The target was a thioredoxin-dependent peroxiredoxin from Acetobacteraceae, one of a family of enzymes that reduce peroxides. The binder was a 68-residue minibinder.

Target sequence: MIDIGDKAPSFRLQASHGREVDSGKLSGRPYLLYFYPRADTPGCTTQACGIQESLPKFDELDLTVIGVSPDPVAKIDKFAEKFGLQFPLASDPDHALADQYGTWVEKTMYGKMSFGMERSSFLVDGQGIVRGVWRKVKPDAHAALVAEAAAAL

Starting design: GIEAELRRIKREYGDDADKQLQAFVRYMKKNGMETTLDSVAEELEKFPEYQNIYDIAGEYDEEDLKQQ

Structure prediction before any mutation:
């Protein structure tokens, strides 16, 4: 399970606005990689809008932000368009990246087993080392926690 | 009751499973029912014709269910 001090896994994912997010192109700059359960749900919207509102602050901190969900890119594009989300939202439809971060988790659903993407966030420094880990993070507290941690890099 | 409300929600939102589920969770909350994942799943399991919203409910976390 990924923790502070670990080397962050590589990734290359399709994302919103016809983008591709490639960890190899992020070298030298810190980034936030956050995982959210499902596009266009109330909590995920609150979280994404909080990030969007904080983008000027994150730019001051030289921090790139990438959101990750299991949704197809087409659904993510609709989500981004609906709420004016200008940062990349990446698609992990086979949950391969989430598995590496331990964010594709088992849950129970009235006695039946289910799996879902746990709301989690990882701050990675310019050398690719994990410097912040927030699991089960609250949507409305997320952006402020990240800004504080990124400012301390 | 619950079945009648599910029919009304289906008429209103058609194929949009997320809007249907969110409307159903609001109905449950308005009627004093618990809206945990277990509670939502328990109610929806009684109505196999609404499998589409049962199927996506597992992708909602507690923050998603709370904000209805």
């Amino acid at each position: 399970m990924i923790d502070i001090g670990d080397k962050a896994p590589s990734f290359r994912l399709q994302a919103s606005h016809g983008r591709e997010v490639d960890s190899g192109k992020l070298s030298g700059r810190p980034y936030l990689l956050y995982f959210y359960p499902r596009a266009d749900t109330p909590g995920c919207t609150t979280q994404a809008c909080g990030i969007q509102e904080s983008l000027p602050k994150f730019d001051e901190l030289d921090l790139t932000v990438i959101g990750v969900s299991p949704d197809p890119v087409a659904k993510i594009d609709k989500f981004a368009e609906k709420f004016g989300l200008q940062f990349p939202l990446a698609s992990d439809p086979d949950h391969a990246l989430a598995d590496q971060y331990g964010t594709w988790v088992e849950k129970t659903m009235y006695g039946k087993m289910s799996f879902g993407m746990e709301r989690s966030s990882f701050l990675v420094d310019g050398q690719g080392i994990v410097r912040g880990v927030w699991r089960k993070v609250k949507p409305d507290a997320h952006a402020a926690l990240v800004a504080e941690a990124a400012a301390a890099l | 009751g619950i079945e009648a409300e599910l029919r009304r929600i289906k008429r209103e939102y058609g194929d949009d499973a997320d809007k249907q589920l969110q409307a159903f969770v609001r109905y449950m909350k308005k009627n004093g029912m618990e809206t945990t994942l277990d509670s939502v799943a328990e109610e929806l399991e009684k109505f196999p014709e609404y499998q589409n919203i049962y199927d996506i409910a597992g992708e909602y976390d507690e923050e998603d269910l709370k904000q209805q």

The site on the target spanned the loop and helix from P37 to T46, the stretch from K107 to S114 with its M109 and Y110, and a patch around P139. Positive charge came from R38, K75, R119 and K138. Nothing was measured here: every structure and outcome was predicted by computation. Each candidate was made from the best design so far, the template, and compared with it.

## Candidate 1

D18Q, Y54F and G58W together came out far behind the starting design in the prediction. In the template, D18 formed salt bridges with the target's R38 and K75, Y54 lay against its M109, and the G58 backbone hydrogen-bonded to its K107. The candidate could not be placed reliably, leaving the cause open.

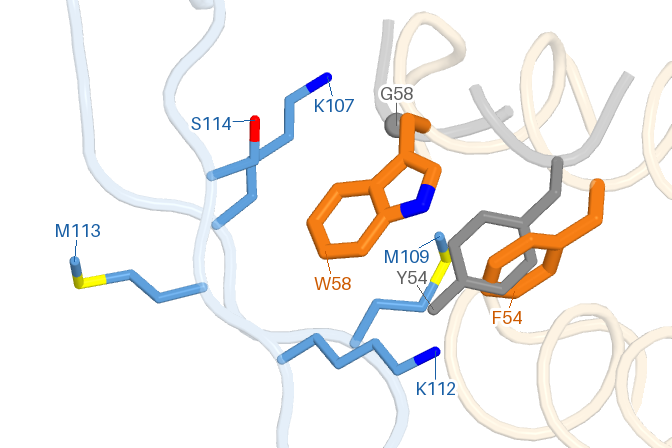
G58W and Y54F near the target's K107, M109 and K112, with old side chains gray, new ones orange and target residues blue. These views use one predicted model apiece and draw its polar contacts as dashes; only those that persist from model to model count as bonds in the text.

## Candidate 2

With D18F, E42Q and E63V, the prediction put the design far behind, and its position on the target was uncertain. The binder's E42 had rested on the target's Y110, while D18 and E63 had paired with its basic residues, E63 with K138. Hydrophobic replacements cannot form such pairs, which may have mattered.

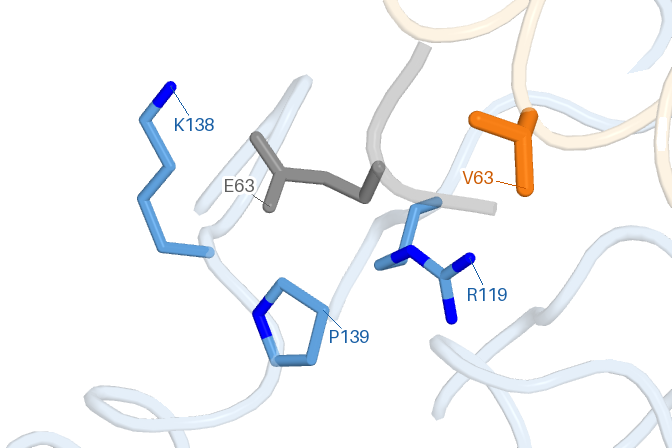
E63V, laid onto the template's pose, with the target's R119, K138 and P139.

## Candidate 3

L37M, Y60L and D61Q finished well behind in the prediction. The template's L37 had touched the target's M109, Y60 had covered its R38 and T41, and D61 had formed a salt bridge with its R119. An aromatic ring and a charge vanished together, and no dependable complex emerged to separate their effects.

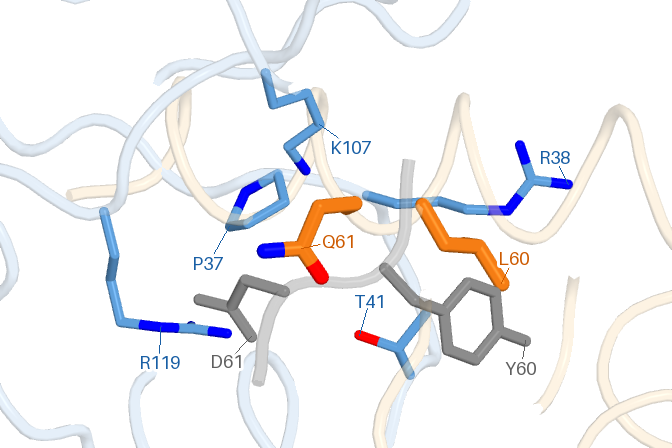
Y60L and D61Q, laid onto the template's pose, with the target's R38, T41 and R119.

## Candidate 4

The combination of D18N, E45N and Q68E fell far behind in the prediction. The binder's N18 only grazed the target's R38 and K75, N45 stayed on Y110 but lost the salt bridge to K112, and E68 left P42. The binder's I56 and Y60 also came away from the target's R38. Neutral amides seemed poor replacements for the ion pairs, though no mutation was isolated.

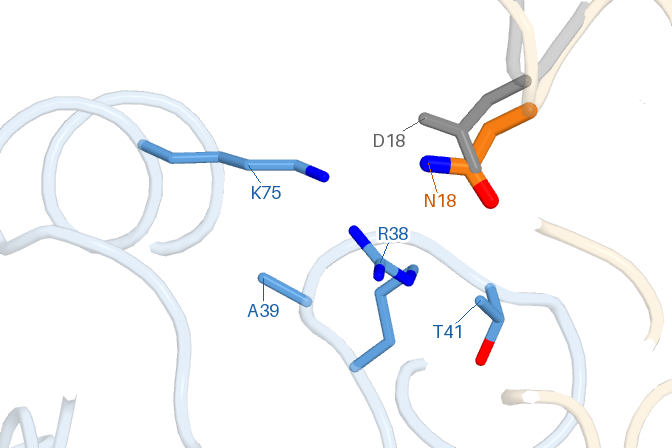
D18N with the target's R38, A39, T41 and K75.

## Candidate 5

D38E, E42Q and D64N left the design far behind in the prediction, with no trustworthy placement. The template's D38 had hydrogen-bonded to the backbone of the target's Y110. Its D64 had bonded to the target's T41 and the G43 and C44 backbone while pairing with R119. Such networks depend on reach and charge, so even conservative mutations may have disrupted them.

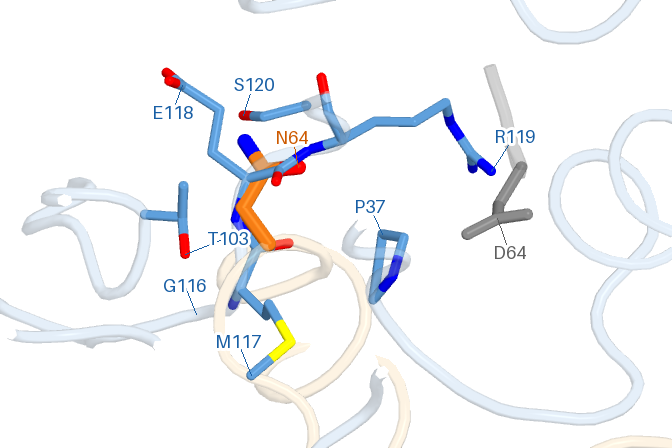
D64N, laid onto the template's pose, with target residues including P37 and R119.

## Candidate 6

Y60W alone came out ahead in the prediction and became the template. The tryptophan kept the backbone hydrogen bond to the target's K107 and the contact with T41, while trading R38 for P42. Proline stacks well against aromatic rings, and the broader indole probably suited this surface. The binder's A57 also reached the target's M109, although D64 lost its bond to C44.

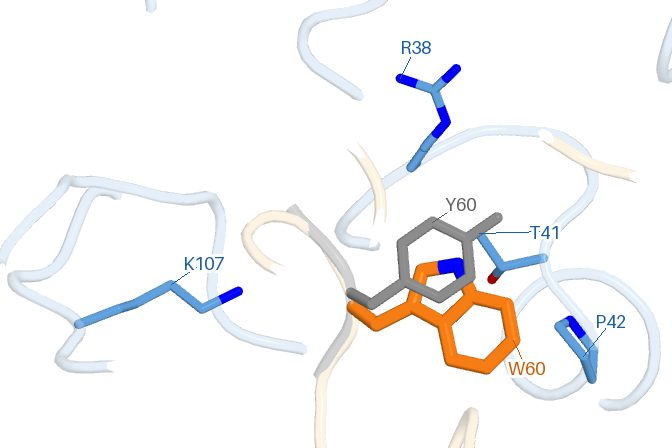
Y60W with the target's R38, T41, P42 and K107.

## Candidate 7

E42K, I53V and G58S moved ahead in the prediction, and all were carried forward. The binder's S58 retained the backbone bond to the target's K107 and added contact with M109. K42 lay on the target's Y110 as the glutamate had, and position 53 remained without lasting contact. The small serine may have filled space beside the methionine, but the gain belonged to the set.

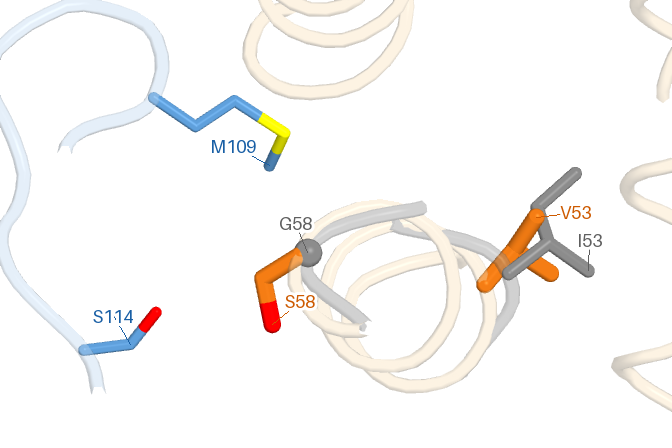
G58S and I53V with the target's M109 and S114.

## Candidate 8

On its own, D38Y dropped far behind in the prediction. The tyrosine leaned against the target's Y110 but gave up the hydrogen bond to its backbone. Elsewhere the binder's L37, D18 and Q22 lost their respective links to the target's M109, K75 and D40. A short hydrogen-bond acceptor apparently positioned the binder better than a bulky ring did.

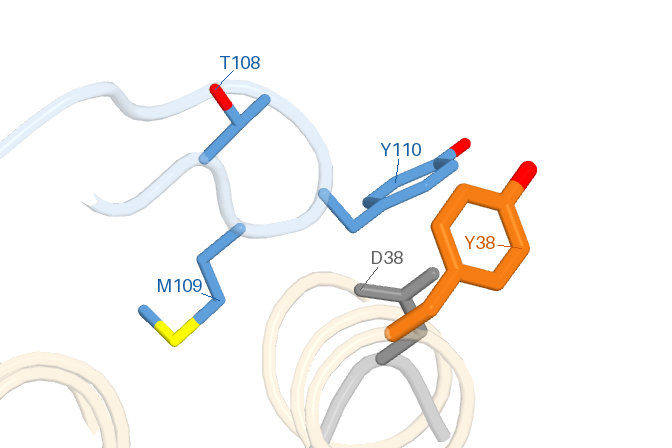
D38Y with the target's T108, M109 and Y110.

## Candidate 9

The prediction placed Q22M, A41V and D61P far behind and could not settle on a complex. The template's Q22 had bonded to the backbone of the target's D40, and A41 had nestled against its M109 and Y110. Methionine removed the polar group, valine added bulk, and proline both erased D61's pairing with the target's R119 and constrained the loop. Any could have contributed.

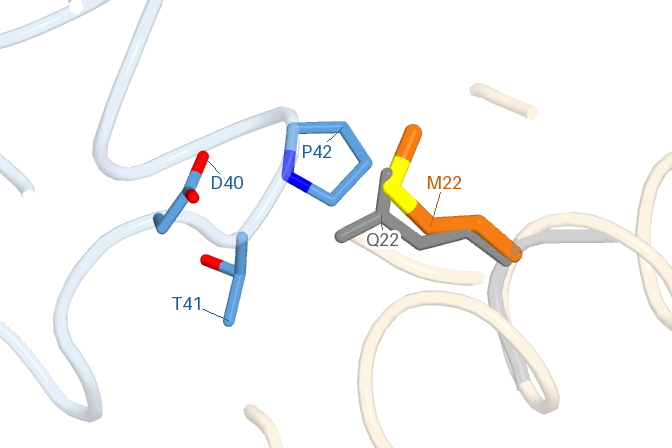
Q22M, laid onto the template's pose, with the target's D40, T41 and P42.

## Candidate 10

D38N, A57G and Q67L trailed by a wide margin in the prediction. The binder's N38 still bonded to the backbone of the target's Y110, but G57 scarcely reached M109, and L67 touched P42 and T46 without glutamine's hydrogen bond to T46. The binder's Q22 also left the target's D40 and P42. Preserving the bond at position 38 was not enough in this combination.

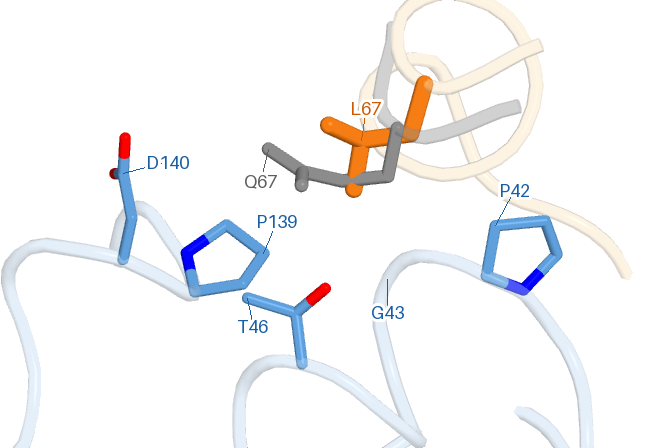
Q67L with the target's P42, G43 and T46.

## Candidate 11

A candidate carrying E45A, A57V and D64E came out far behind in the prediction. The binder's A45 and V57 stayed on the target's Y110 and M109, respectively. E64 kept its links to the target's G43 and R119 but lost T41, shifting toward P42. The extra methylene may have spoiled a fit that depended on length as well as charge.

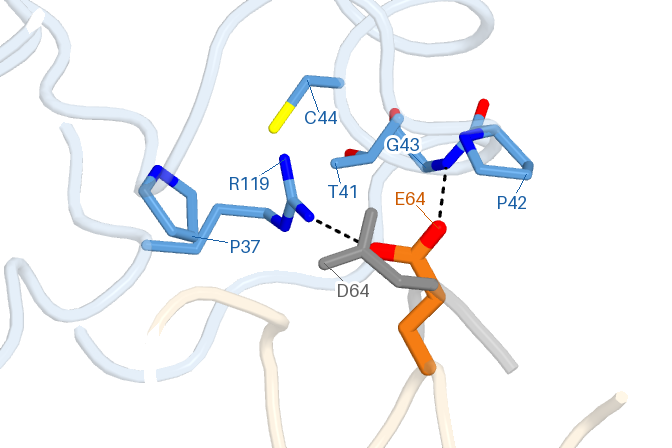
D64E with the target's T41, P42, G43 and R119.

## Candidate 12

E59D, D61W and D64E ended far behind in the prediction, without a credible binding position. The template's E59 had lain along the target's R38 and paired with it, while D61 and D64 shared its R119. Shortening one acid, removing another and lengthening the third plausibly upset the match to these arginines.

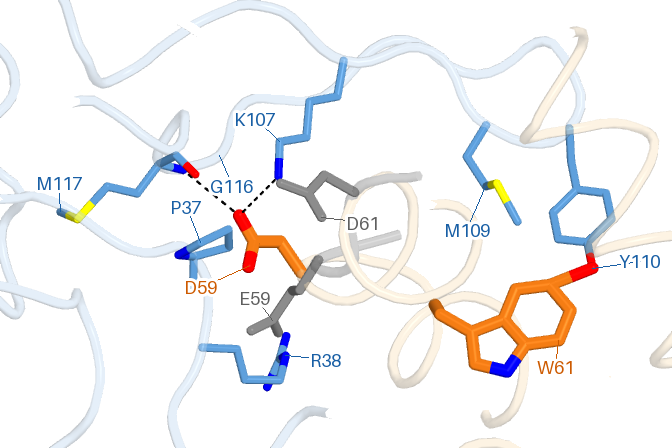
E59D and D61W with target residues including P37, R38 and K107.

## Candidate 13

A41G, Y54F and Q67F came out ahead in the prediction, giving a new template. The binder's F67 gave up glutamine's hydrogen bond to the target's T46 but spread from P42 and T46 to P139 and D140. F54 stayed against the target's M109 and K112, while G41 only brushed M109 and Y110. A ring spanning the target's prolines was a plausible benefit, although it was not tested alone. The binder's S58 lost touch with the target's M109, so that contact appeared dispensable.

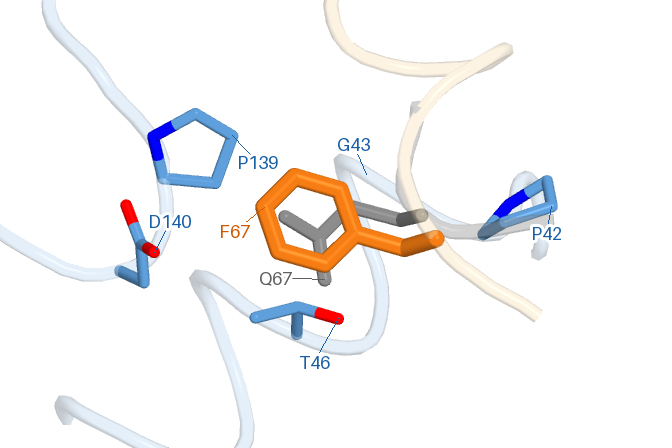
Q67F with the target's P42, T46, P139 and D140.

## Candidate 14

D18Q, K42F and E63Q lagged far behind in the prediction. The binder's Q18 exchanged its salt bridge to the target's R38 for backbone bonds to A39 and D40. Q63 remained beside the target's K138 and P139 without an ion pair, and F42 stayed on Y110. The new hydrogen bonds apparently did not make up for the lost charges.

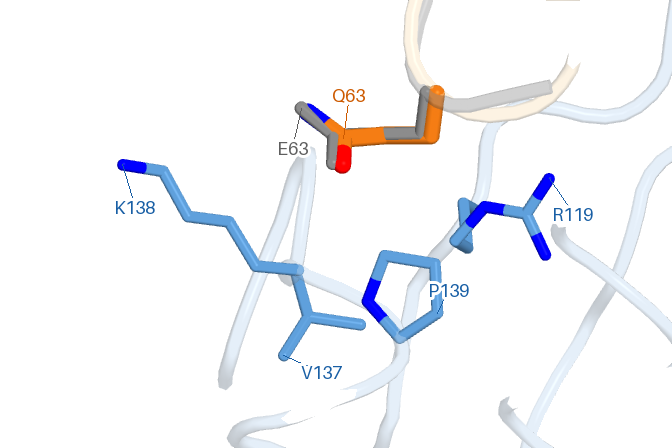
E63Q with the target's R119, V137, K138 and P139.

## Candidate 15

E45H came out about level in the prediction and was not kept. Histidine rested on the target's Y110 just as glutamate had, and the binder's D55 gained a salt bridge with the target's K112. In this template, position 45 seemed not to need an acid.

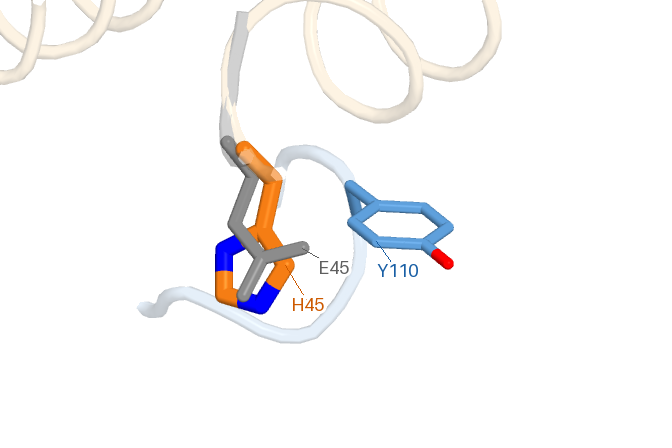
E45H with the target's Y110.

## Candidate 16

For K42L, D61V and D64Y, the predicted result lay far behind, and the docking was unreliable. Leucine replaced the lysine lying on the target's Y110, while both aspartates serving its R119 disappeared. Tyrosine was also probably too large for D64's niche beside the target's T41, G43 and C44.

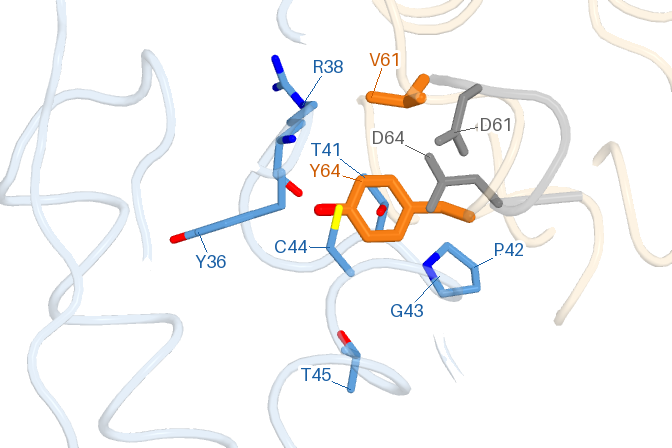
D64Y and D61V, laid onto the template's pose, with target residues including T41, G43 and C44.

## Candidate 17

K66Y was roughly even with the template in the prediction, so lysine stayed. The mutation removed a positive charge near the target's K138, but the tyrosine found no lasting partner, and the binder's Q22 slipped off the target's P42. Any relief from repulsion was apparently small or offset.

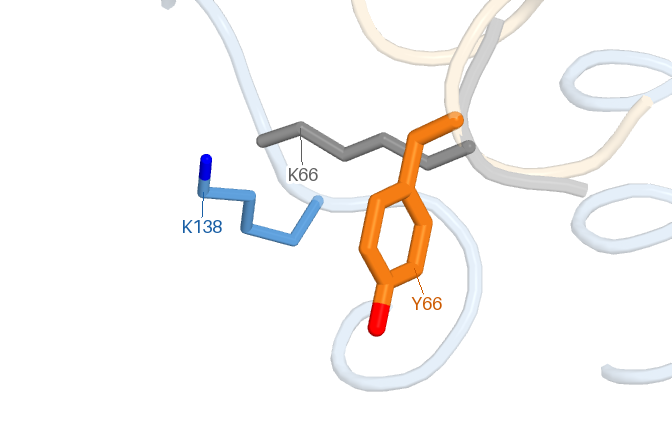
K66Y with the target's K138.

## Candidate 18

D38I, I56W and D61W sank far behind in the prediction and yielded no convincing complex. The template's I56 had sat against the target's R38, where tryptophan would need more room. The other mutations removed the groups that bonded to the target's Y110 backbone and R119, so crowding and lost polar anchors were both possible causes.

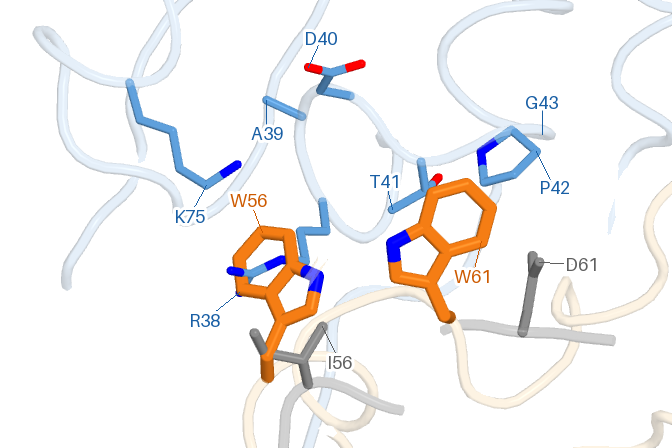
I56W and D61W, laid onto the template's pose, with target residues including R38, D40 and T41.

## Candidate 19

Q22K, Y50M and F67N landed about level in the prediction and were not adopted. The binder's K22 kept the backbone bond to the target's D40 and added a salt bridge with it, but approached the like-charged K82. N67 gave up the target's P139 and D140 while hydrogen-bonding to T46. Position 50 made no lasting contact before or after. Gains and losses may have cancelled.

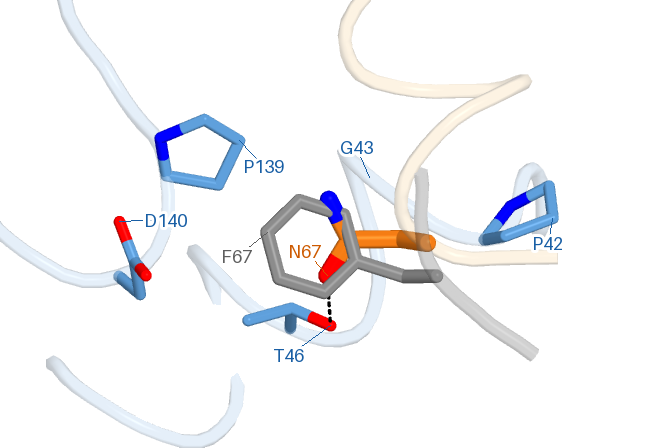
F67N with the target's P42, G43, T46 and P139.

## The final design

Candidate 13 was the best overall, far ahead of the start in the prediction and with a confidently modelled interface. It carried A41G, E42K, I53V, Y54F, G58S, Y60W and Q67F.

Final sequence: GIEAELRRIKREYGDDADKQLQAFVRYMKKNGMETTLDSVGKELEKFPEYQNVFDIASEWDEEDLKFQ

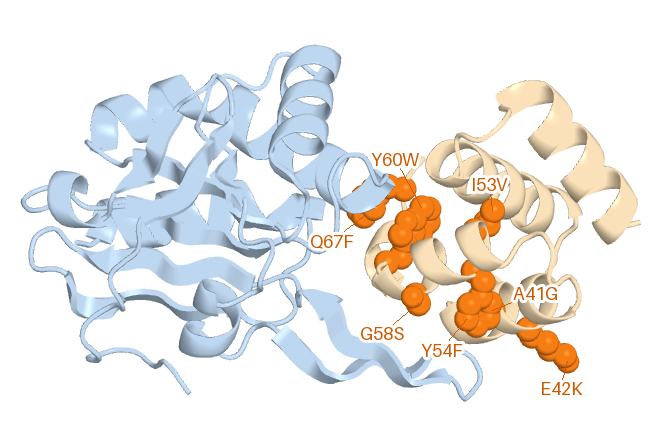
The whole final complex, with the target pale blue, the binder pale orange and side chains that differ from the start as orange spheres.

## What the target asked of a binder

The predictions favored acids facing the target's basic residues: the binder's D18 and E59 at R38, D61 and D64 at R119, and E63 at K138. D64 also bonded to the target's T41, G43 and C44, and D38 held its Y110 backbone. Every candidate altering one of these acids fell far behind, although only D38Y did so as a single mutation.

Around these anchors, the predictions favored tryptophan at binder position 60, over the target's T41 and P42. Phenylalanine at 67 suited the target's P42 and P139, though asparagine kept pace in one combination. The binder's L37, F54 and A57 covered the target's M109, K42 and E45 lay on its Y110, and Q22 supplied a hydrogen bond to its D40. Positions 45 and 66 each tolerated a replacement without gain.

The changes to avoid, by these predictions, were neutralizing or resizing the anchoring acids and, above all, exchanging them for bulky or hydrophobic side chains.